# Substitutions in a minibinder against a lectoxin-Phi1-like C-type lectin

The target was the C-type lectin lectoxin-Phi1-like from Percomorphaceae, possibly a single domain of it.

Target sequence: MSTNVENNVTLSQQVIDAYCPKIENTGRYCKPCQIGWLSYLSSCYAVSNPDPRHQKTWEEAQENCRAKNSDLAVIVNEDENKFISDNSWITPGTNGYWIGLRAEDRKWKWIDGSDLTKKSWMTQNPYNSYCVISVKNKGWKSVNCGNKNGWICKKAALSV

Starting binder: MTVEELFEKAKNVTTKQELFKVRWEMTELFEESNKTDPKLSKKFIEIDKEADKKKKELDKKEKQ

A model of the two together, with the target as the first chain:
């Protein structure tokens, strides 16, 4: 049994149980991502598509992701953008999926504080109270942050 | 829905959109589950493996 000090890794028991559910009294089955989360490179994604009445505003969606030890997705390159588009369907009552991008100080800013650098991904101007949804095969669109949408949580995969 | 119903749903997916819905349902049901119950965890692992199998089959169908 490892100790926290020797491994220099501190994980809550709740996180361990989520990534490594028990399969025996003493055995666990561990994956880089929790059951149901999609794996892409070093990250895990939950594409949240509840019934329309349970869709969330941008802020509510961010709170949901943070409760799952994650945040709204920060998308760093075109391959990741394609992965998200390929895995996020538009269904009746679902207009798109919140990502971690919003208008701030007349710029599109990621929730990590960085500016959007690939301007071709957002042709709309960053007006106050506007946030960004990803729409499968149609790119990103800005809509009012108070609208209700699906959302995408992203977190780091568990190291093997 | 029950874990058993979700497993049956996973076995019967025929499109990537159906698989997408199964994965969302897996996240919700697993989040609320007792992750230290080995019998329950094995059921979720079986569903996860079935979903991965279906993804591979569906990806292959889209190859031209």

All structures and binding changes were predicted by a computational model, and none was measured.

## M26R

M26R was predicted to be strongly destabilizing for binding relative to the parent, the best design so far. In binder helix 2, M26 had packed against target I35 and G36. Arginine left the model unable to place the binder confidently, perhaps because a long, charged side chain suited this nonpolar patch poorly.

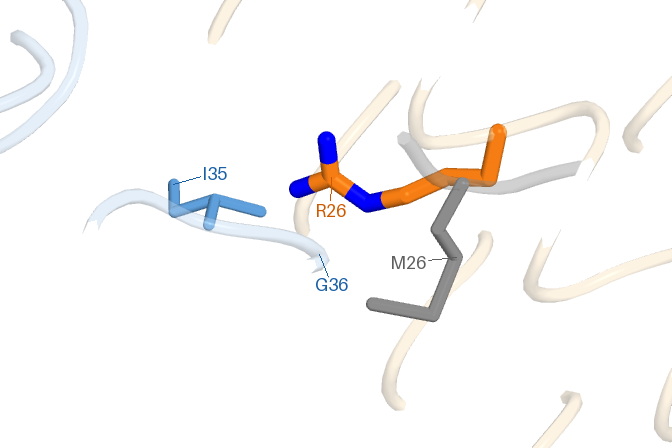
M26R beside target I35 and G36, with the old side chain gray, the new one orange and target residues blue. In every panel, a dashed line is a polar contact in that particular model; the description keeps to bonds found in a majority of the models.

## K16M

K16M, in helix 2, roughly tied with the parent in predicted binding. Both side chains lay against target W89, suggesting that this contact needed no charge, although binder F20 lost some packing.

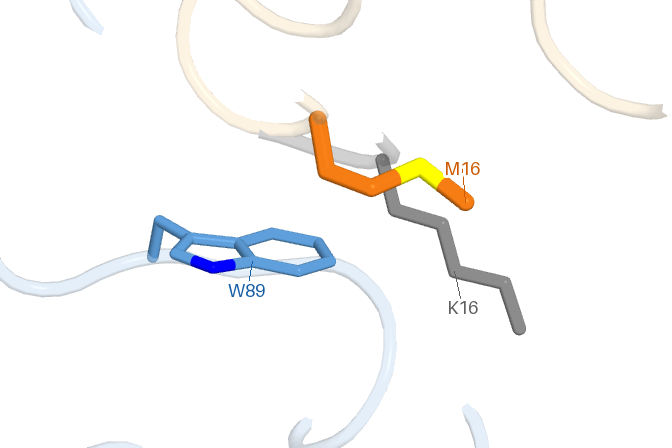
K16M beside target W89.

## E31H, S41E and I45V

Together, E31H, S41E and I45V likely diminished binding, according to the model. H31 gained packing on target K68, and V45 reached target P21 and I23. However, E41 in helix 3 put a negative charge near target D17, a possible source of repulsion, and binder K35 lost contact with target D17 and A18.

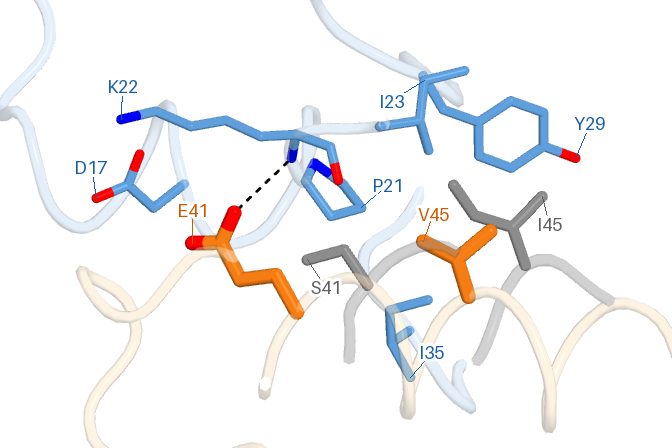
S41E and I45V with target D17, P21, K22, I23 and Y29.

## K16Y, F30I and P38I

With K16Y, F30I and P38I, predicted affinity fell sharply. Y16 still met target W89, but the smaller I30 kept only target I35, losing A18 and P21. I38 retained none of the proline's packing on target K22, I23 and E24. Either loss may have contributed.

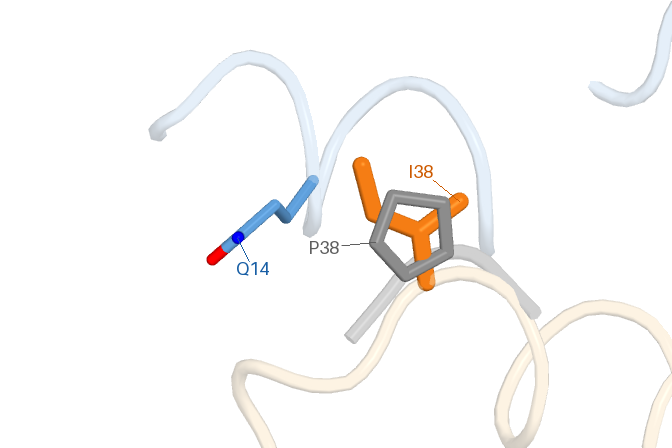
P38I with target Q14, the old binder overlaid on the new pose.

## F20M

F20M greatly boosted predicted binding, and the variant became the parent. In helix 2, methionine kept the phenylalanine's contacts with target V47, N49, S88 and W89, but not Y97. The contacts alone did not explain the gain; a flexible chain may have fitted this site better than a rigid ring.

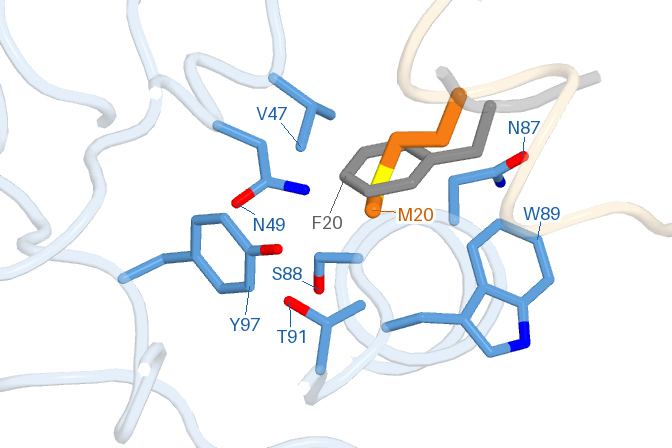
F20M among target V47, N49, S88, W89 and Y97.

## Q17N, K21S and K49R

The combination of Q17N, K21S and K49R considerably worsened modelled binding. Binder K21 had formed a salt bridge with target D51 and a hydrogen bond to the target N49 backbone, and the short, neutral serine made neither. N17 lost target T91, while position 49 still only grazed target Y29.

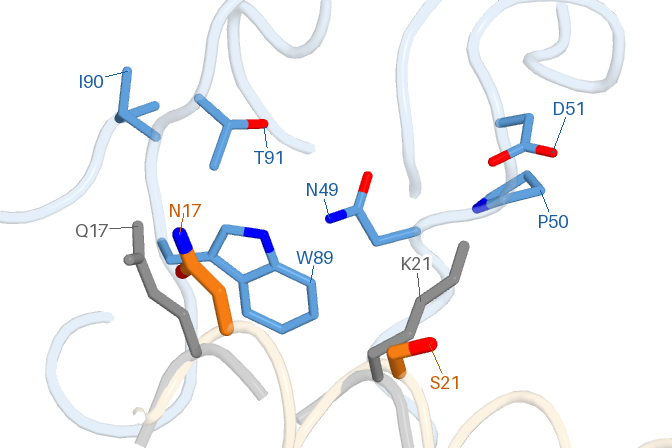
Q17N and K21S near target N49, D51, W89 and T91.

## K16R

K16R was predicted to be about neutral for binding and was not retained. Arginine rested on target W89 as lysine had, consistent with this position accepting several long side chains.

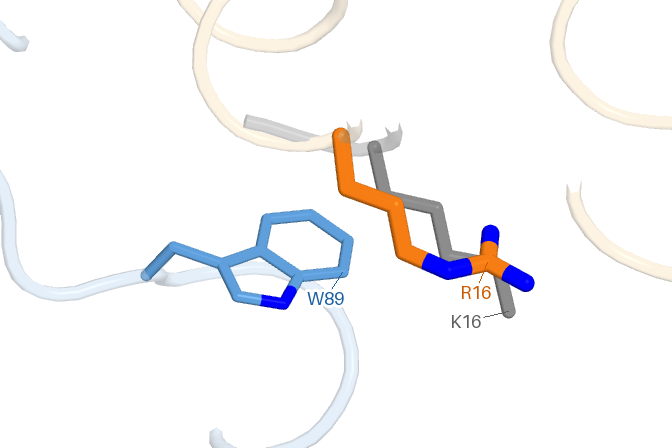
K16R beside target W89.

## Q17R, F30A, D37K and F44G

Against Q17R, F30A, D37K and F44G, the parent held a large predicted advantage. R17 gained a salt bridge with target D51 and hydrogen bonds to target T91 and P92, while loop residue K37 made no lasting contact. The pose shifted, and removing both phenylalanine rings from target I35 plausibly outweighed the polar gains.

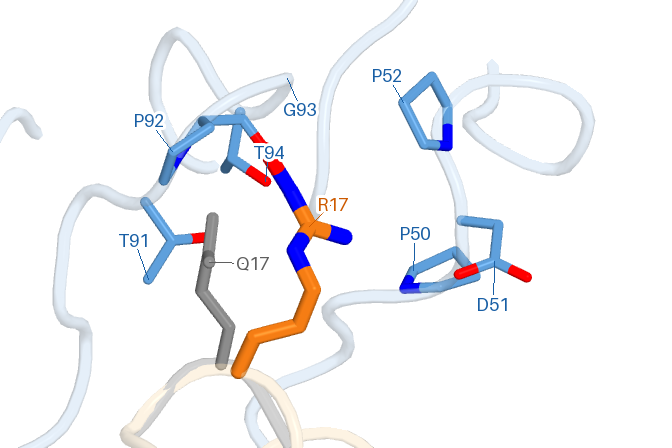
Q17R near target D51, T91 and P92, the old binder overlaid on the new pose.

## T27V, I45V and K49M

According to the model, T27V, I45V and K49M enhanced binding, and all three were carried forward. Replacing threonine's hydroxyl with a methyl extended position 27 from target G36 to W37 and K68. In helix 3, V45 added target P21, and M49 packed on target Y29, which lysine had only brushed. Broader nonpolar contact probably helped, though no single substitution could be credited.

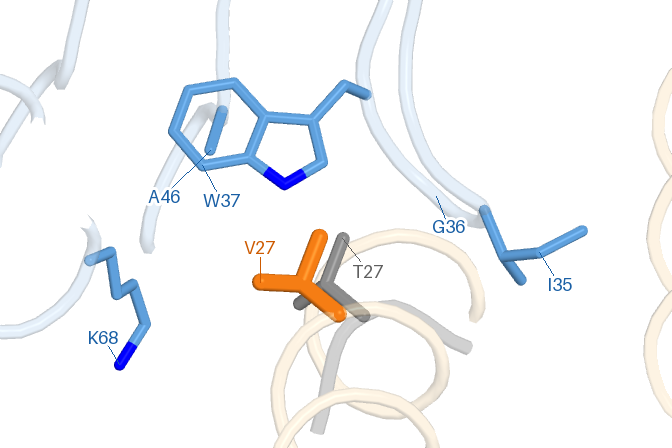
T27V among target G36, W37, A46 and K68.

## K16R, M26A, P38Y and D48Q

Predicted affinity rose with K16R, M26A, P38Y and D48Q, giving a new parent. In helix 3, Q48 traded a salt bridge with target K31 for a hydrogen bond to the target G36 backbone. A26 largely withdrew from target I35 and G36, possibly making room for it. R16 stayed on target W89, and Y38 kept target K22 but lost E24. Their separate contributions were unresolved.

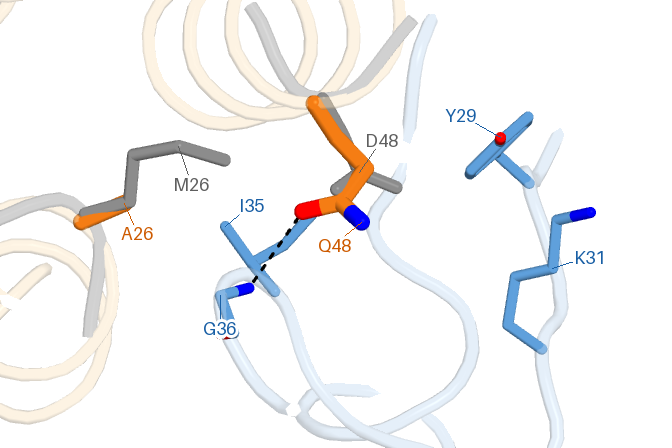
D48Q and M26A near target K31, I35 and G36.

## R16Q, M20A and E28P

In this binder, R16Q, M20A and E28P markedly reduced predicted binding. Q16 left target W89, while A20 kept only that residue from methionine's broad contact patch. P28 removed a salt bridge with target K68 and may also have strained helix 2.

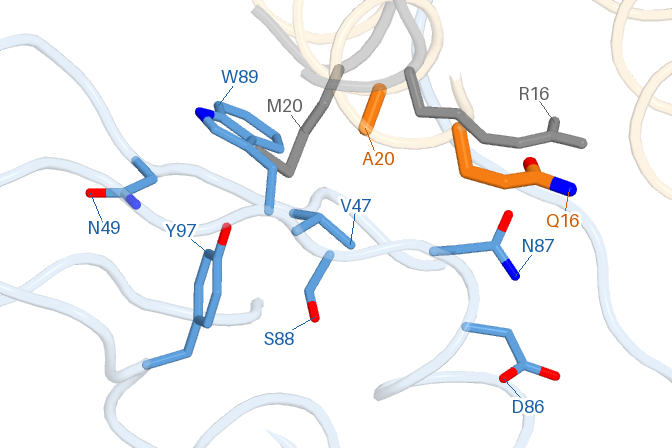
M20A and R16Q near target V47, D86, S88, W89 and Y97.

## R23H, W24I and V27T

R23H, W24I and V27T, all in helix 2, severely worsened modelled binding. Binder W24 had spanned target A46, S48, K68 and W151, whereas isoleucine reached only V47. H23 and T27 both hydrogen-bonded to the target G36 backbone, but T27 lost target W37, A46 and K68. The new bonds apparently could not replace the lost packing.

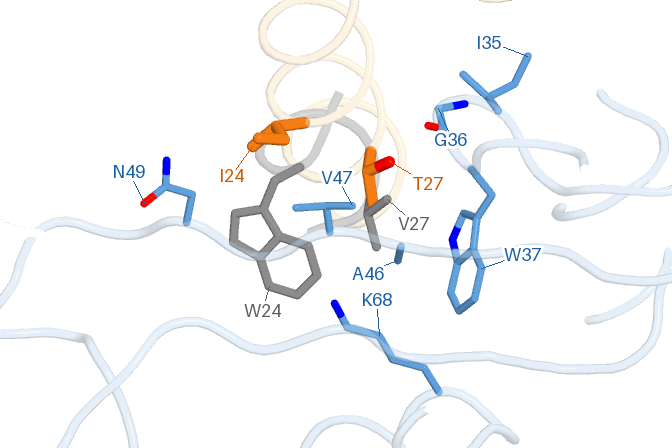
W24I and V27T near target G36, W37, A46, V47 and K68.

## V27P

V27P was predicted to be highly destabilizing for binding. Proline kept target G36 but lost W37, A46 and K68. Lacking a backbone amide hydrogen, it may also have distorted helix 2, along which other contacts changed.

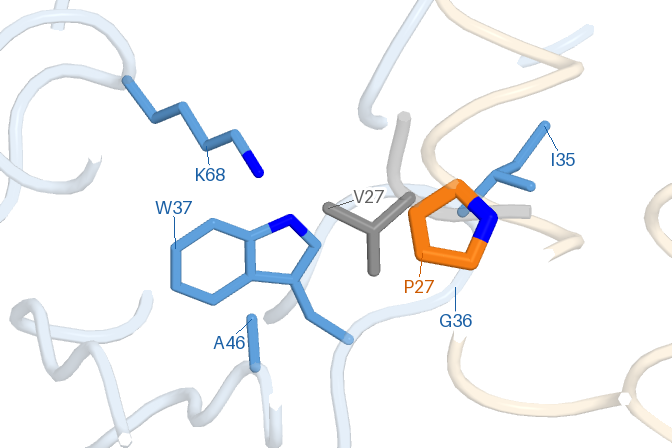
V27P beside target G36, W37, A46 and K68.

## K21Y, K35H, T36W and Q48V

Comparing K21Y, K35H, T36W and Q48V with the parent, the model favored the parent by a wide margin. Y21 lost the polar bonds to target N49 and D51, and V48 could not hydrogen-bond to target G36. In the binder loop, H35 loosened from target D17 and A18. New packing of W36 on target Q14 evidently did not compensate.

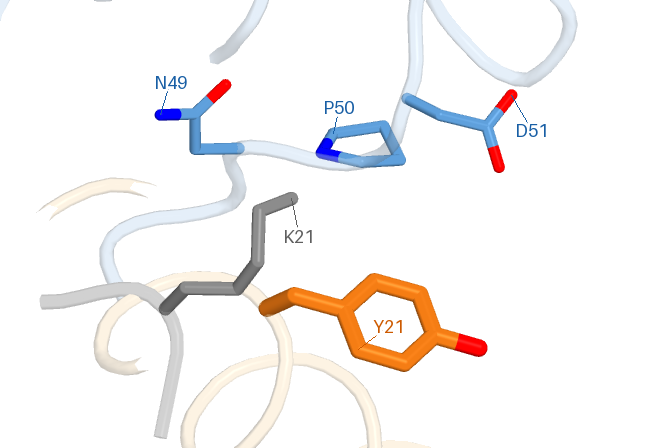
K21Y near target N49, P50 and D51.

## M20F, F44I and Q48A

The model indicated that M20F, F44I and Q48A greatly diminished binding. The parent's M20 had contacted the site around target W89, while its F44 and Q48 lay on target I35. The variant could not be placed reliably, so its contacts offered no explanation.

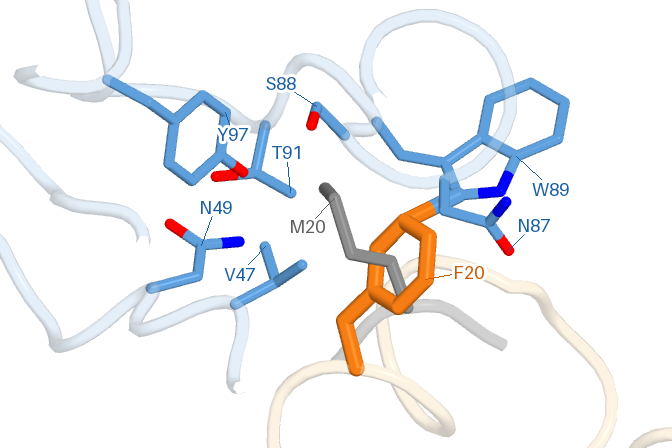
M20F with target V47, N49, S88, W89 and Y97.

## Q17N, R23I and S41T

With Q17N, R23I and S41T, computed affinity dropped steeply. N17 kept target W89 and T91, and T41 added a hydrogen bond to the target K22 backbone. The shorter I23 lost target L38, and contacts of binder M20 and K21 with target N49 disappeared, suggesting a less well seated helix 2.

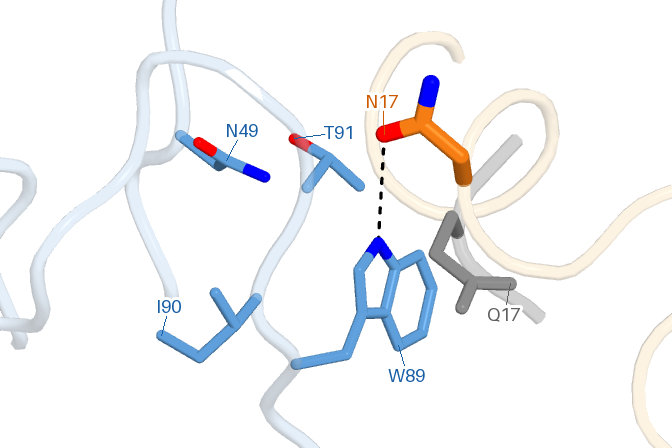
Q17N near target N49, W89 and T91.

## M20F

On its own, M20F reduced predicted binding. The ring met target N87, S88 and W89 but lost methionine's contacts with V47, N49 and Y97. This agreed with the earlier preference for a flexible side chain here.

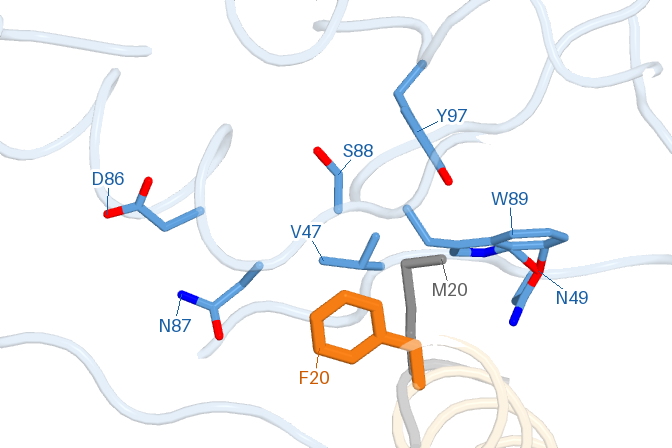
M20F among target V47, N49, N87, S88, W89 and Y97.

## Final design

The best design carried K16R, F20M, M26A, T27V, P38Y, I45V, D48Q and K49M. It had a confidently modelled interface and far stronger predicted binding than the starting binder.

Final binder: MTVEELFEKAKNVTTRQELMKVRWEAVELFEESNKTDYKLSKKFVEIQMEADKKKKELDKKEKQ

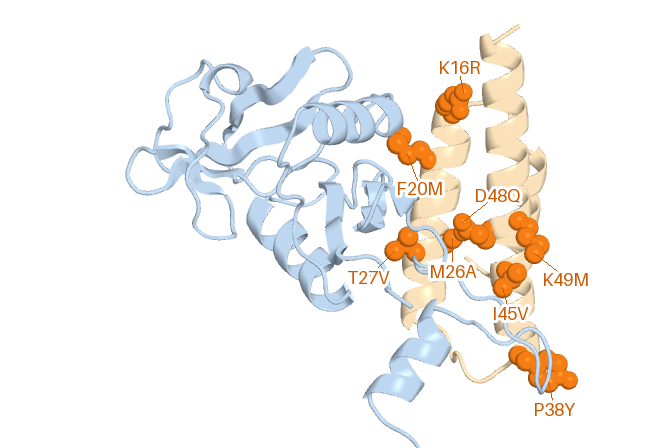
The final complex, with the target pale blue, the binder pale orange and side chains that differ from the start as orange spheres.

## What the predictions favored

The clearest preference was for flexible, nonpolar methionine at binder position 20, between target V47 and W89. The predictions also favored large aromatics at binder 24, against target A46 and W151, and at 30 and 44, against target I35. Nonpolar V27 suited the patch at target G36 and W37, as V45 and M49 suited target Y29.

Favored polar contacts linked binder K21 to target D51 and N49, binder E28 to target K68, and binder Q48 to the target G36 backbone. Long binder side chains at 17 and 23 reached target T91 and L38, respectively. Apart from position 20, these preferences rested mainly on combined substitutions. Binder position 16 tolerated lysine, methionine or arginine.

The predictions argued against arginine at binder 26 and proline at 27 and, less directly, against proline at 28, an acidic residue at 41, and trading broad packing for new hydrogen bonds.